A cysteine in a loop, flanked in sequence by an arginine and a serine, was the landmark of this site on bacterial arsenate reductase, the enzyme that converts arsenate to arsenite. The binder was an antibody Fv. All structures and binding effects described here were computed, and none was measured.

Target sequence: MTDLTLYHNPRCSKSRGALELLEARGLTPTVVRYLETPPDAAQLERLLGKLGITARQLLRTGEDEYTSLNLADESLSQAQLIAAIAAHPKLMERPILETADKAVIGRPPEKILEILP

Starting design: VH: DVQLQESGPSLVKPSQTLSLTCSVTGDSVTIDDWSWIRKFPGNRLEYMGYVDKDGNTLYNPSLKSRISITRDTSKNQYYLDLNSVTTEDTATYYCANDVLDYWGQGTLVTVSA VL: DIVLTQSPATLSVTPGNSVSLSCRASQSIGLYLHWYQQKSHESPRLLIKAADLRMSGIPSRFSGSGSGTDFTLSINSVETEDFGMYFCQQDRQYPYTFGGGTKLEIK

Co-folded model of the target and the binder:
């Protein structure tokens, strides 16, 4: 049995679509509403490792905090970007499906099916 | 639930710009990604492009540089501009979210002299 | 672009009989295939997403199957309300593309 975590924003259609796909397959993920219960820096580091991407690739560039914190500055380190996301969880891309050893951004939502057992 | 409604002219002359508005109600336009699709006479559907949650756009290469999709977050609307239209651009135009499960009613635009 | 080829173009059926509609992709698209119904003067209606997931509110006589390049929409015991156009659509890559459609009509 594989533990599944879905980082979820119920207002986002792609995030709802990801949850629908899991439920249709009889799967019950742990649902993390990351805007209410934000991942900390250590959790984000593990998640980025499973995703195989940088913190910069996880950023939502359209958020006010992206501009106000000057996150377009390419001299910012991975750790600085992770700290920004931890402090401002709206900056985190969604949905994300995480398993014990893999993760994927569900855009489009059916991409999450690629990491299911 | 999100609702989408297209508005704009039903008749546009060749060489002019076709401009359409999609009004989004039920949630903020900034929470999701938004698309334009058109259906030609003869039932062919074409995905035209999107504006995403970050304000970035992607356009069907078939439309080249003729297409522009923009949004106005204060009005909760997004827009289609299609330049230099010809009679071949006569179609029913739909706005939709980018997962294509919420669609507007569609608006027929005829391009005719 | 990924080309989706639907066949047949028109399918005439007596209500109560079952039909299958075909959609073939020009390259593998995994499960990134969706089915829509469009009746006259209406917007497209999503029936099946991800090849086989029937949407809420869609009658159980509709089912989808397939993966990769060959996909099927099945309608068991067609009802008069089912007549109209059926389109497949892929979102494996941009631009998204649609099939040319199958018209389901009364025989």
């Amino acid at each position: 049995m594989t533990d599944l975590t879905l980082y979820h924003n119920p207002r986002c259609s792609k995030s709802r679509g990801a949850l629908e796909l899991l439920e249709a397959r009889g799967l019950t993920p742990t649902v993390v509403r990351y805007l209410e219960t934000p991942p900390d820096a250590a959790q984000l580091e593990r998640l980025l490792g499973k995703l195989g991407i940088t913190a910069r690739q996880l950023l939502r560039t359209g958020e006010d905090e992206y501009t106000s914190l000057n996150l377009a500055d390419e001299s910012l380190s991975q750790a600085q970007l992770i700290a920004a996301i931890a402090a401002h969880p709206k900056l985190m891309e969604r949905p994300i499906l995480e398993t014990a050893d893999k993760a994927v951004i569900g855009r489009p939502p059916e991409k999450i099916l690629e990491i299911l057992p | 639930d999100v609702q989408l409604q297209e508005s704009g002219p039903s008749l546009v002359k060749p060489s002019q710009t076709l401009s359409l508005t999609c009004s989004v109600t039920g949630d903020s336009v900034t929470i999701d990604d938004w698309s334009w699709i058109r259906k030609f006479p003869g039932n062919r559907l074409e995905y035209m492009g999107y504006v995403d949650k970050d304000g970035n756009t992607l356009y069907n290469p078939s439309l080249k540089s003729r297409i522009s999709i923009t949004r106005d977050t204060s009005k909760n609307q997004y827009y289609l501009d299609l330049n230099s239209v010809t009679t071949e651009d006569t179609a029913t135009y739909y706005c939709a979210n980018d997962v294509l499960d919420y669609w507007g009613q569609g608006t027929l635009v005829t391009v005719s002299a | 672009d990924i080309v989706l080829t639907q066949s047949p173009a028109t399918l005439s059926v007596t209500p109560g009989n079952s039909v299958s509609l075909s959609c073939r992709a020009s390259q593998s698209i995994g499960l990134y295939l969706h089915w829509y119904q469009q009746k006259s003067h209406e917007s497209p209606r999503l029936l099946i997403k991800a090849a086989d997931l029937r949407m809420s509110g869609i009658p159980s006589r509709f089912s989808g199957s397939g993966s990769g390049t060959d996909f099927t929409l099945s309608i068991n015991s067609v009802e008069t309300e089912d007549f109209g156009m059926y389109f497949c659509q892929q979102d494996r890559q941009y631009p998204y593309t649609f099939g040319g459609g199958t018209k389901l009509e009364i025989k």

Residues are numbered sequentially along each chain. Binder residues are marked heavy or light, and all others belong to the target.

In the starting model, the heavy chain faced the mostly basic surface around Cys12, including Arg11, Lys14, Arg60 and Arg107. The light chain lay against one helix bearing Glu20, Leu21 and Ala24, and another bearing Glu110 and Glu114. Each step made a change to the parent sequence, meaning the best design up to that point, and was judged against it.

## Step 1: light D91S

Light Asp91, in CDR-L3, rested against Pro108 with its negative charge close to that of Glu110. Replacing it with serine left predicted affinity about the same, and the parent sequence was kept.

The serine only grazed Pro108 and Glu110, and light His34 went from hydrogen bonding with Glu110 to simply lying against it. Relief from charge repulsion may have been offset by the loss of contact.

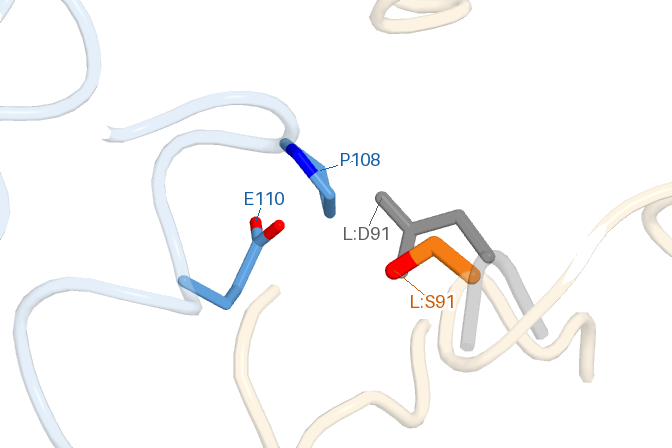
Light D91S beside Pro108 and Glu110, with the old side chain in gray, the new one in orange and target residues in blue. In every panel, a dashed line is a polar contact in that particular model; the text goes by what most predictions agree on, which may be fewer bonds.

## Step 2: light D91Y

The same aspartate, next to Pro108 and Glu110, was changed to tyrosine. Predicted affinity fell sharply, so the change was dropped.

The tyrosine touched both residues and hydrogen bonded to Glu110. However, light Tyr32 lost Pro108, heavy Val99 lost Pro109, and heavy Asp32 lost its bond to the Ser13 backbone. The ring was probably too bulky for this spot and gained its contacts at its neighbors' expense.

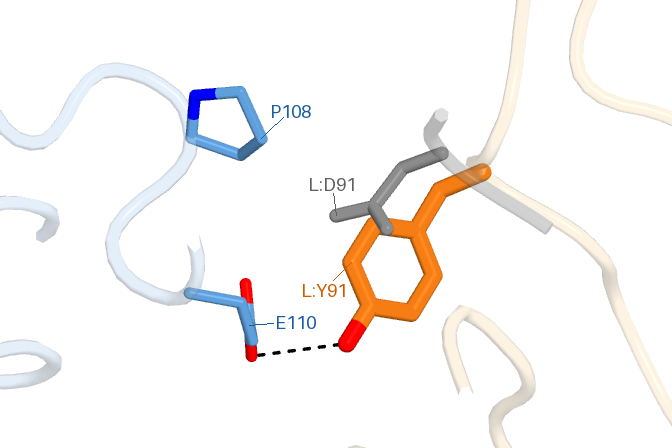
Light D91Y with target residues Pro108 and Glu110.

## Step 3: light L53D

Light Leu53, in CDR-L2, sat against Leu21 and Ala24. With aspartate in its place, predicted affinity fell, and the leucine stayed.

The aspartate reached the same residues, so the difference probably lay in chemistry. A carboxylate against a nonpolar patch gives up water without gaining a polar partner, and nearby Glu20 offered only a like charge.

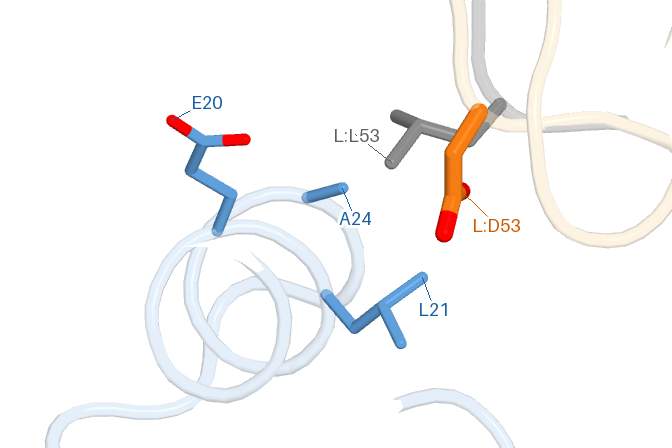
Light L53D with Glu20, Leu21 and Ala24.

## Step 4: light K49R

The framework residue light Lys49 formed a salt bridge with Glu20 and leaned on Leu21. An arginine here made no clear difference to predicted affinity and was not carried forward.

It preserved both interactions and also reached Gly17, hydrogen bonding to its backbone. Elsewhere, heavy Asp32 lost its bond to the Ser13 backbone. Either long, basic side chain seemed able to serve Glu20.

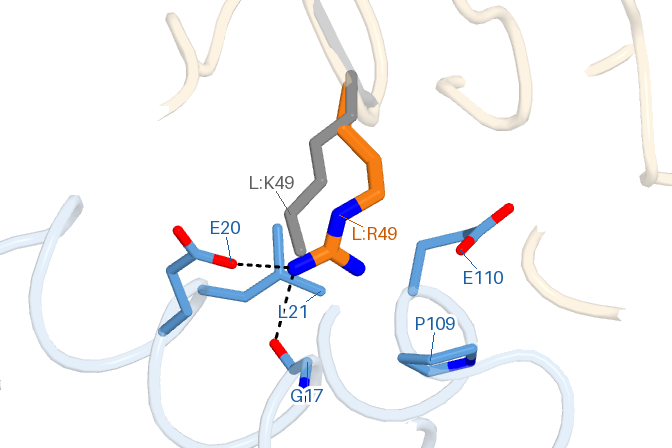
Light K49R among Gly17, Glu20, Leu21, Pro109 and Glu110.

## Step 5: light Y32W

Light Tyr32, in CDR-L1, lay across Pro108, Glu110, Lys111 and Glu114, and hydrogen bonded to Glu114. Changing it to tryptophan brought a steep fall in predicted affinity, and the tyrosine was retained.

The variant could not be placed on the target reliably, so its contacts were unknown. Tryptophan is wider than tyrosine and lacks the hydroxyl, and either difference might have spoiled the fit.

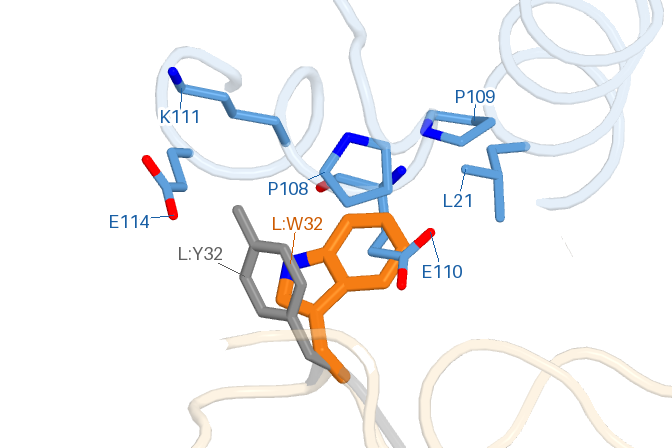
Light Y32W, with the variant laid onto the earlier design's pose, near Leu21, Pro108, Pro109, Glu110, Lys111 and Glu114.

## Step 6: light D91N

Light Asp91, still against Pro108 and close to the like charge of Glu110, was changed to asparagine. Predicted affinity rose, and this variant became the parent sequence.

The asparagine kept the Pro108 contact and hydrogen bonded to Glu110, while light His34 traded its own bond to Glu110 for simple contact. An amide has nearly the shape of a carboxylate but is neutral and can donate a hydrogen bond. It apparently turned repulsion into attraction at a suitable size, where serine had been too short and tyrosine too large.

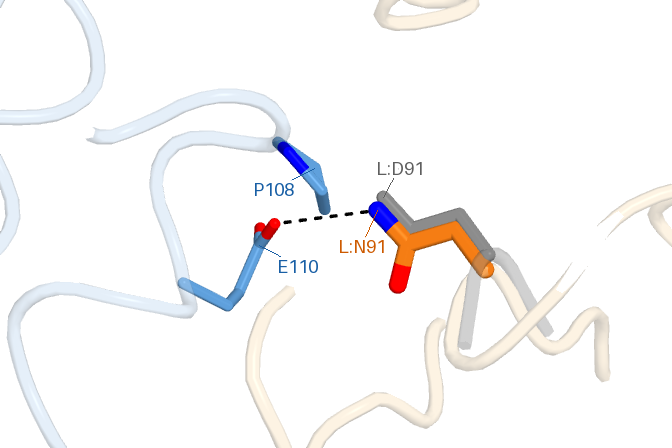
Light D91N next to Pro108 and Glu110.

## Step 7: light R92D

Light Arg92, in CDR-L3, only brushed Glu114. Reversing its charge with aspartate lowered predicted affinity, and the change was discarded.

The aspartate had no consistent contact with the target. Light Asn91 lost Pro108, light Leu53 shifted from Ala24 to Arg25, and heavy Asp101 came near the like charge of Glu20, although heavy Asp32 gained contact with Ser13. An added negative charge may have been unwelcome near the acidic face of the Glu114 helix.

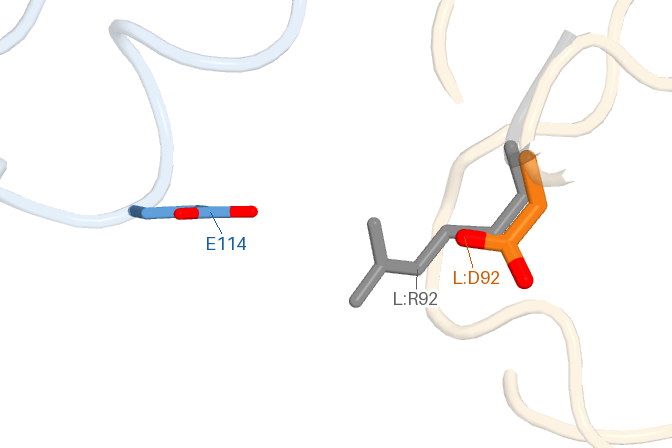
Light R92D with Glu114.

## Step 8: heavy S28G

Heavy Ser28, in CDR-H1, made only glancing contact with Arg11. When it became glycine, predicted affinity fell, so the parent sequence stood.

The glycine held no lasting contact, and the interactions around it rearranged. Heavy Asp27 lost its salt bridge to Arg11 and heavy Ile31 lost contact with that residue, while heavy Thr30 moved against it and bonded to its backbone. Heavy Lys53 switched its salt bridge from Glu93 to Glu63. The serine may have helped hold the loop in a shape that the more flexible glycine did not maintain.

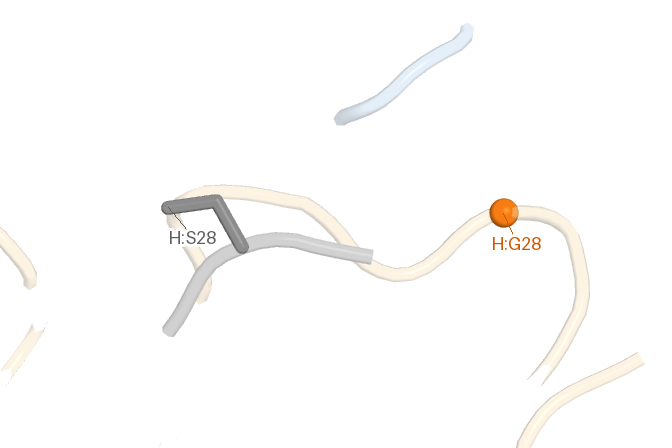
Heavy S28G, with the old binder laid onto the new pose and no target residue close enough to be drawn.

## Step 9: heavy D54S

Heavy Asp54, in CDR-H2, nestled against Arg60, Thr61 and Gly62 and hydrogen bonded to the backbone of Thr61 and Gly62, though it also lay near the like charge of Glu93. With serine substituted, predicted affinity fell a long way, and the aspartate was kept.

The serine still hydrogen bonded to Thr61 and the Gly62 backbone but no longer fitted closely against the loop. Heavy Lys53 also lost contact with Arg107, and light Tyr32 with Lys111. A carboxylate suits backbone NH groups beside an arginine, which likely outweighed any repulsion from Glu93.

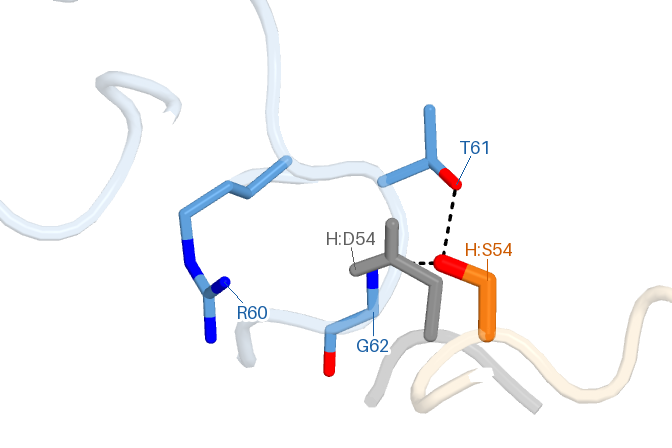
Heavy D54S at the loop of Arg60, Thr61 and Gly62.

## Step 10: heavy D98W

Heavy Asp98, in CDR-H3, formed a salt bridge with Lys14. A change to tryptophan caused a large fall in predicted affinity and was rejected.

The ring lay against Lys14 and Pro108 but could not replace the charge pair. Heavy Val99 lost Lys14, light Tyr32 lost Lys111, and light Asn91 lost its hydrogen bond to Glu110. The missing charge and the added bulk probably both contributed.

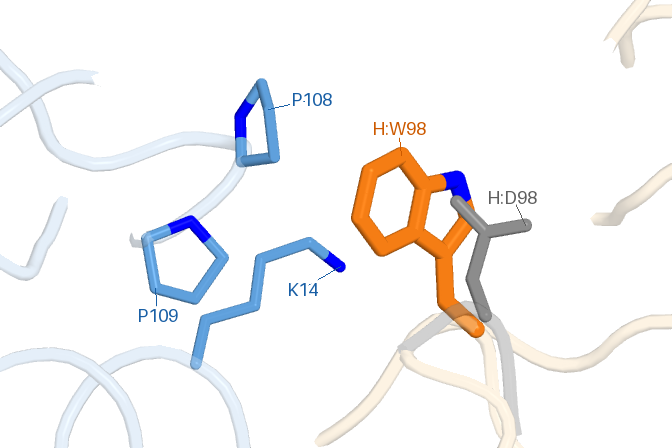
Heavy D98W with Lys14, Pro108 and Pro109.

## Step 11: light L31E

Light Leu31, in CDR-L1, was in marginal contact with Arg25 and Leu113. Predicted affinity held roughly level when it was changed to glutamate, and the parent sequence was left as it was.

The glutamate formed a salt bridge with Arg25, and heavy Asp32 gained contact with Ser13. A charge pair at the edge of an interface competes with water, which may be why this one brought no clear benefit.

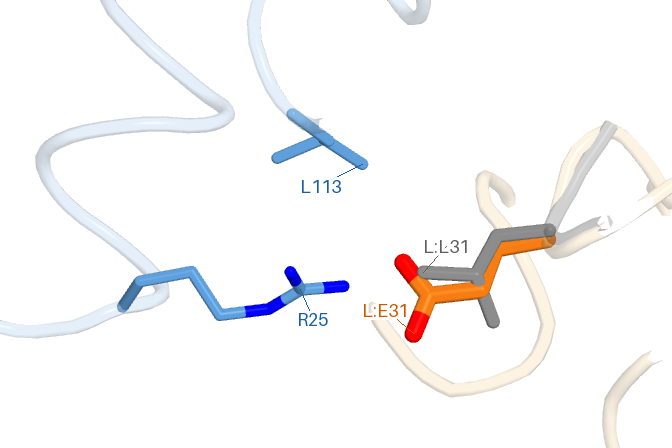
Light L31E with Arg25 and Leu113.

## Step 12: light Y32L

Light Tyr32, which spanned Pro108, Glu110, Lys111 and Glu114, was next changed to leucine. The fall in predicted affinity was large, and the tyrosine remained.

The leucine reached only Glu110, and the Glu114 hydrogen bond was gone. Farther away, heavy Asp54 lost contact with Thr61, heavy Val99 with Lys14, and light Leu53 with Leu21. Together with the tryptophan result, this suggested a need for tyrosine's particular combination of a flat ring and a hydroxyl at its tip.

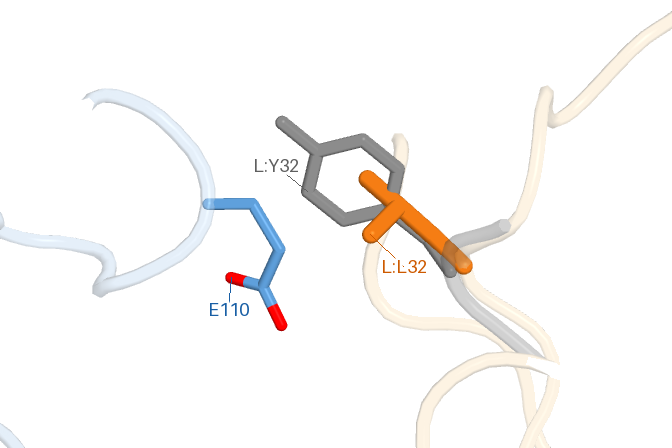
Light Y32L near Glu110, with the old binder laid onto the new pose.

## Step 13: light N91E

Light Asn91 touched Pro108 and hydrogen bonded to Glu110. Glutamate in this position sent predicted affinity down steeply, so the asparagine was kept.

The glutamate still touched Pro108, but the hydrogen bond gave way to a like charge beside Glu110. This probably restored the repulsion of the original aspartate, now on a longer side chain in a spot with little spare room.

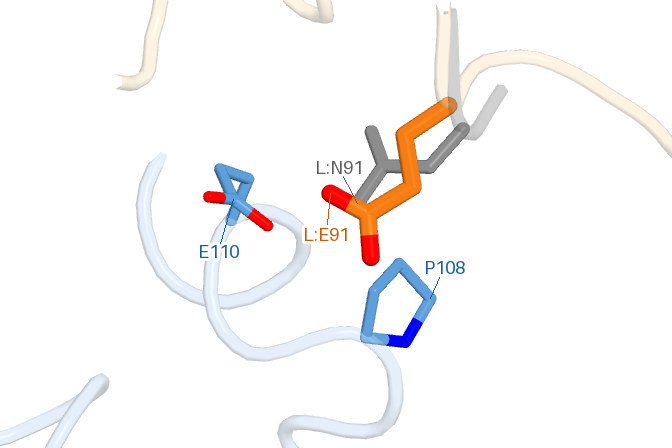
Light N91E facing Pro108 and Glu110.

## Step 14: heavy V99Y

Heavy Val99, in CDR-H3, lay against Ser13, Lys14 and Pro109. On changing it to tyrosine, predicted affinity rose, and the variant took over as the parent sequence.

The tyrosine kept Lys14 and Pro109, extended to Gly17 and Glu110, and hydrogen bonded to Glu110. It no longer touched Ser13, but heavy Asn97 gained a hydrogen bond there. Glycine leaves an open patch on a helix, and the ring seemed to fill space that valine could not reach.

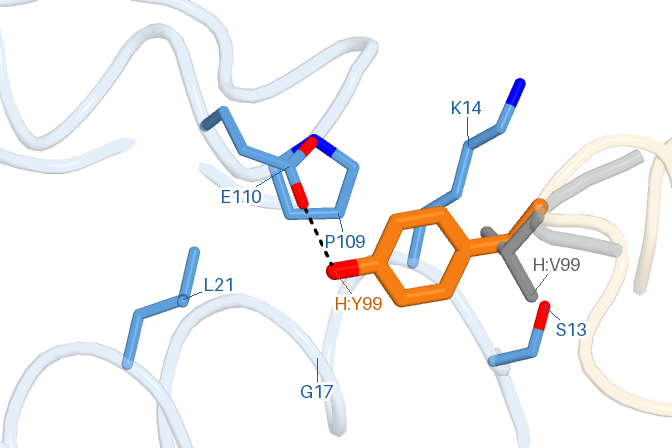
Heavy V99Y among Ser13, Lys14, Gly17, Leu21, Pro109 and Glu110.

## Step 15: heavy K53R

Heavy Lys53, in CDR-H2, formed a salt bridge with Glu93 while lying against Arg60 and Arg107, close to the latter's positive charge. Arginine raised predicted affinity and was adopted into the parent sequence.

It kept the salt bridge and both contacts, and added a backbone-mediated hydrogen bond with Arg60. Heavy Asp54 also gained a salt bridge to Arg60. These gains apparently outweighed having the positive charges of Arg60, Arg94 and Arg107 all nearby. Flat guanidinium groups can stack on one another when acids are close enough to offset their charge, which may have helped.

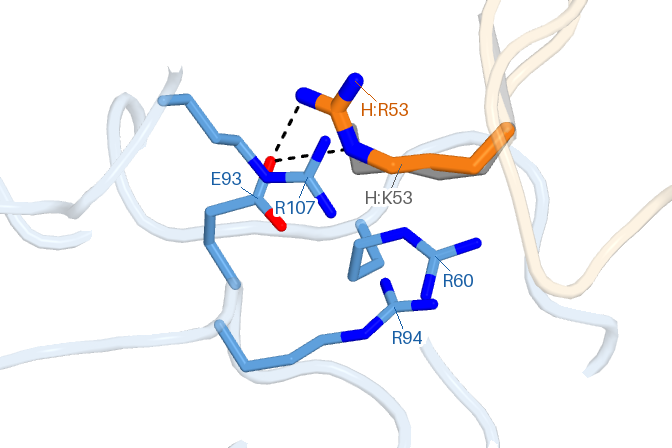
Heavy K53R with Arg60, Glu93, Arg94 and Arg107.

## Step 16: light R92H

Light Arg92, with its faint contact to Glu114, was changed to histidine. Predicted affinity was essentially unchanged, and the arginine stayed.

The histidine made no persistent contact with the target. The arginine's touch on Glu114 therefore seemed dispensable, and the earlier fall with aspartate more likely came from adding an acid than from removing a base.

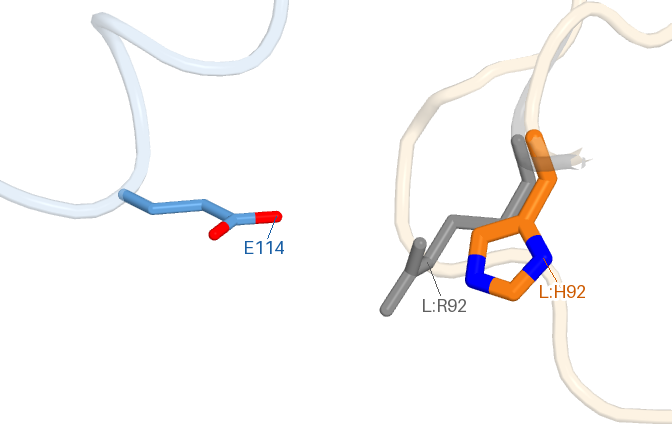
Light R92H with Glu114.

## The resulting design

The best design carried light D91N and heavy K53R/V99Y. Its predicted affinity was far above that of the starting design, and its interface was modelled with confidence.

Final sequence: VH: DVQLQESGPSLVKPSQTLSLTCSVTGDSVTIDDWSWIRKFPGNRLEYMGYVDRDGNTLYNPSLKSRISITRDTSKNQYYLDLNSVTTEDTATYYCANDYLDYWGQGTLVTVSA VL: DIVLTQSPATLSVTPGNSVSLSCRASQSIGLYLHWYQQKSHESPRLLIKAADLRMSGIPSRFSGSGSGTDFTLSINSVETEDFGMYFCQQNRQYPYTFGGGTKLEIK

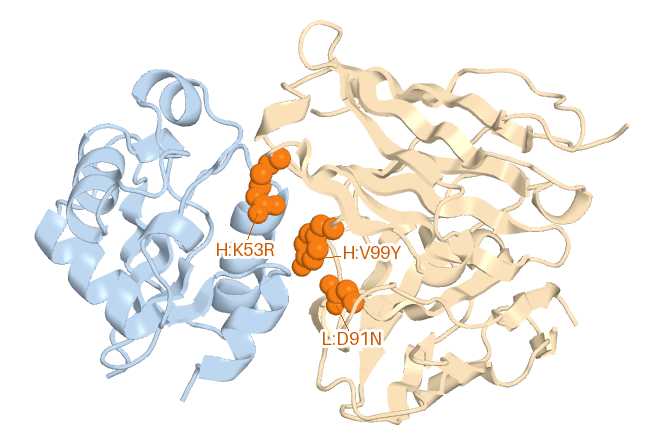
The whole final complex, with the target in pale blue, the binder in pale orange and side chains that differ from the start as orange spheres.

## What the predictions favored

On the basic side of the site, the predictions favored acids at heavy 98, paired with Lys14, and at heavy 54, against the loop from Arg60 to Gly62. Arginine was preferred to lysine at heavy 53, opposite Glu93. Heavy Asp27 paired with Arg11, and heavy Asp33 with Lys14 and Arg107, though neither was varied.

From Pro108 to Glu114, they favored neutral hydrogen bond donors of the right size: tyrosine at light 32 and heavy 99, and asparagine at light 91. The other helix was suited by a nonpolar side chain at light 53, over Leu21 and Ala24, and by either lysine or arginine at light 49, opposite Glu20.

The things to avoid were acids at light 53, 91 and 92, large rings at light 91 and heavy 98, tryptophan or leucine at light 32, serine at heavy 54 and glycine at heavy 28. New contacts alone were a poor guide: the changes that raised predicted affinity added a hydrogen bond while preserving most of the contacts around them.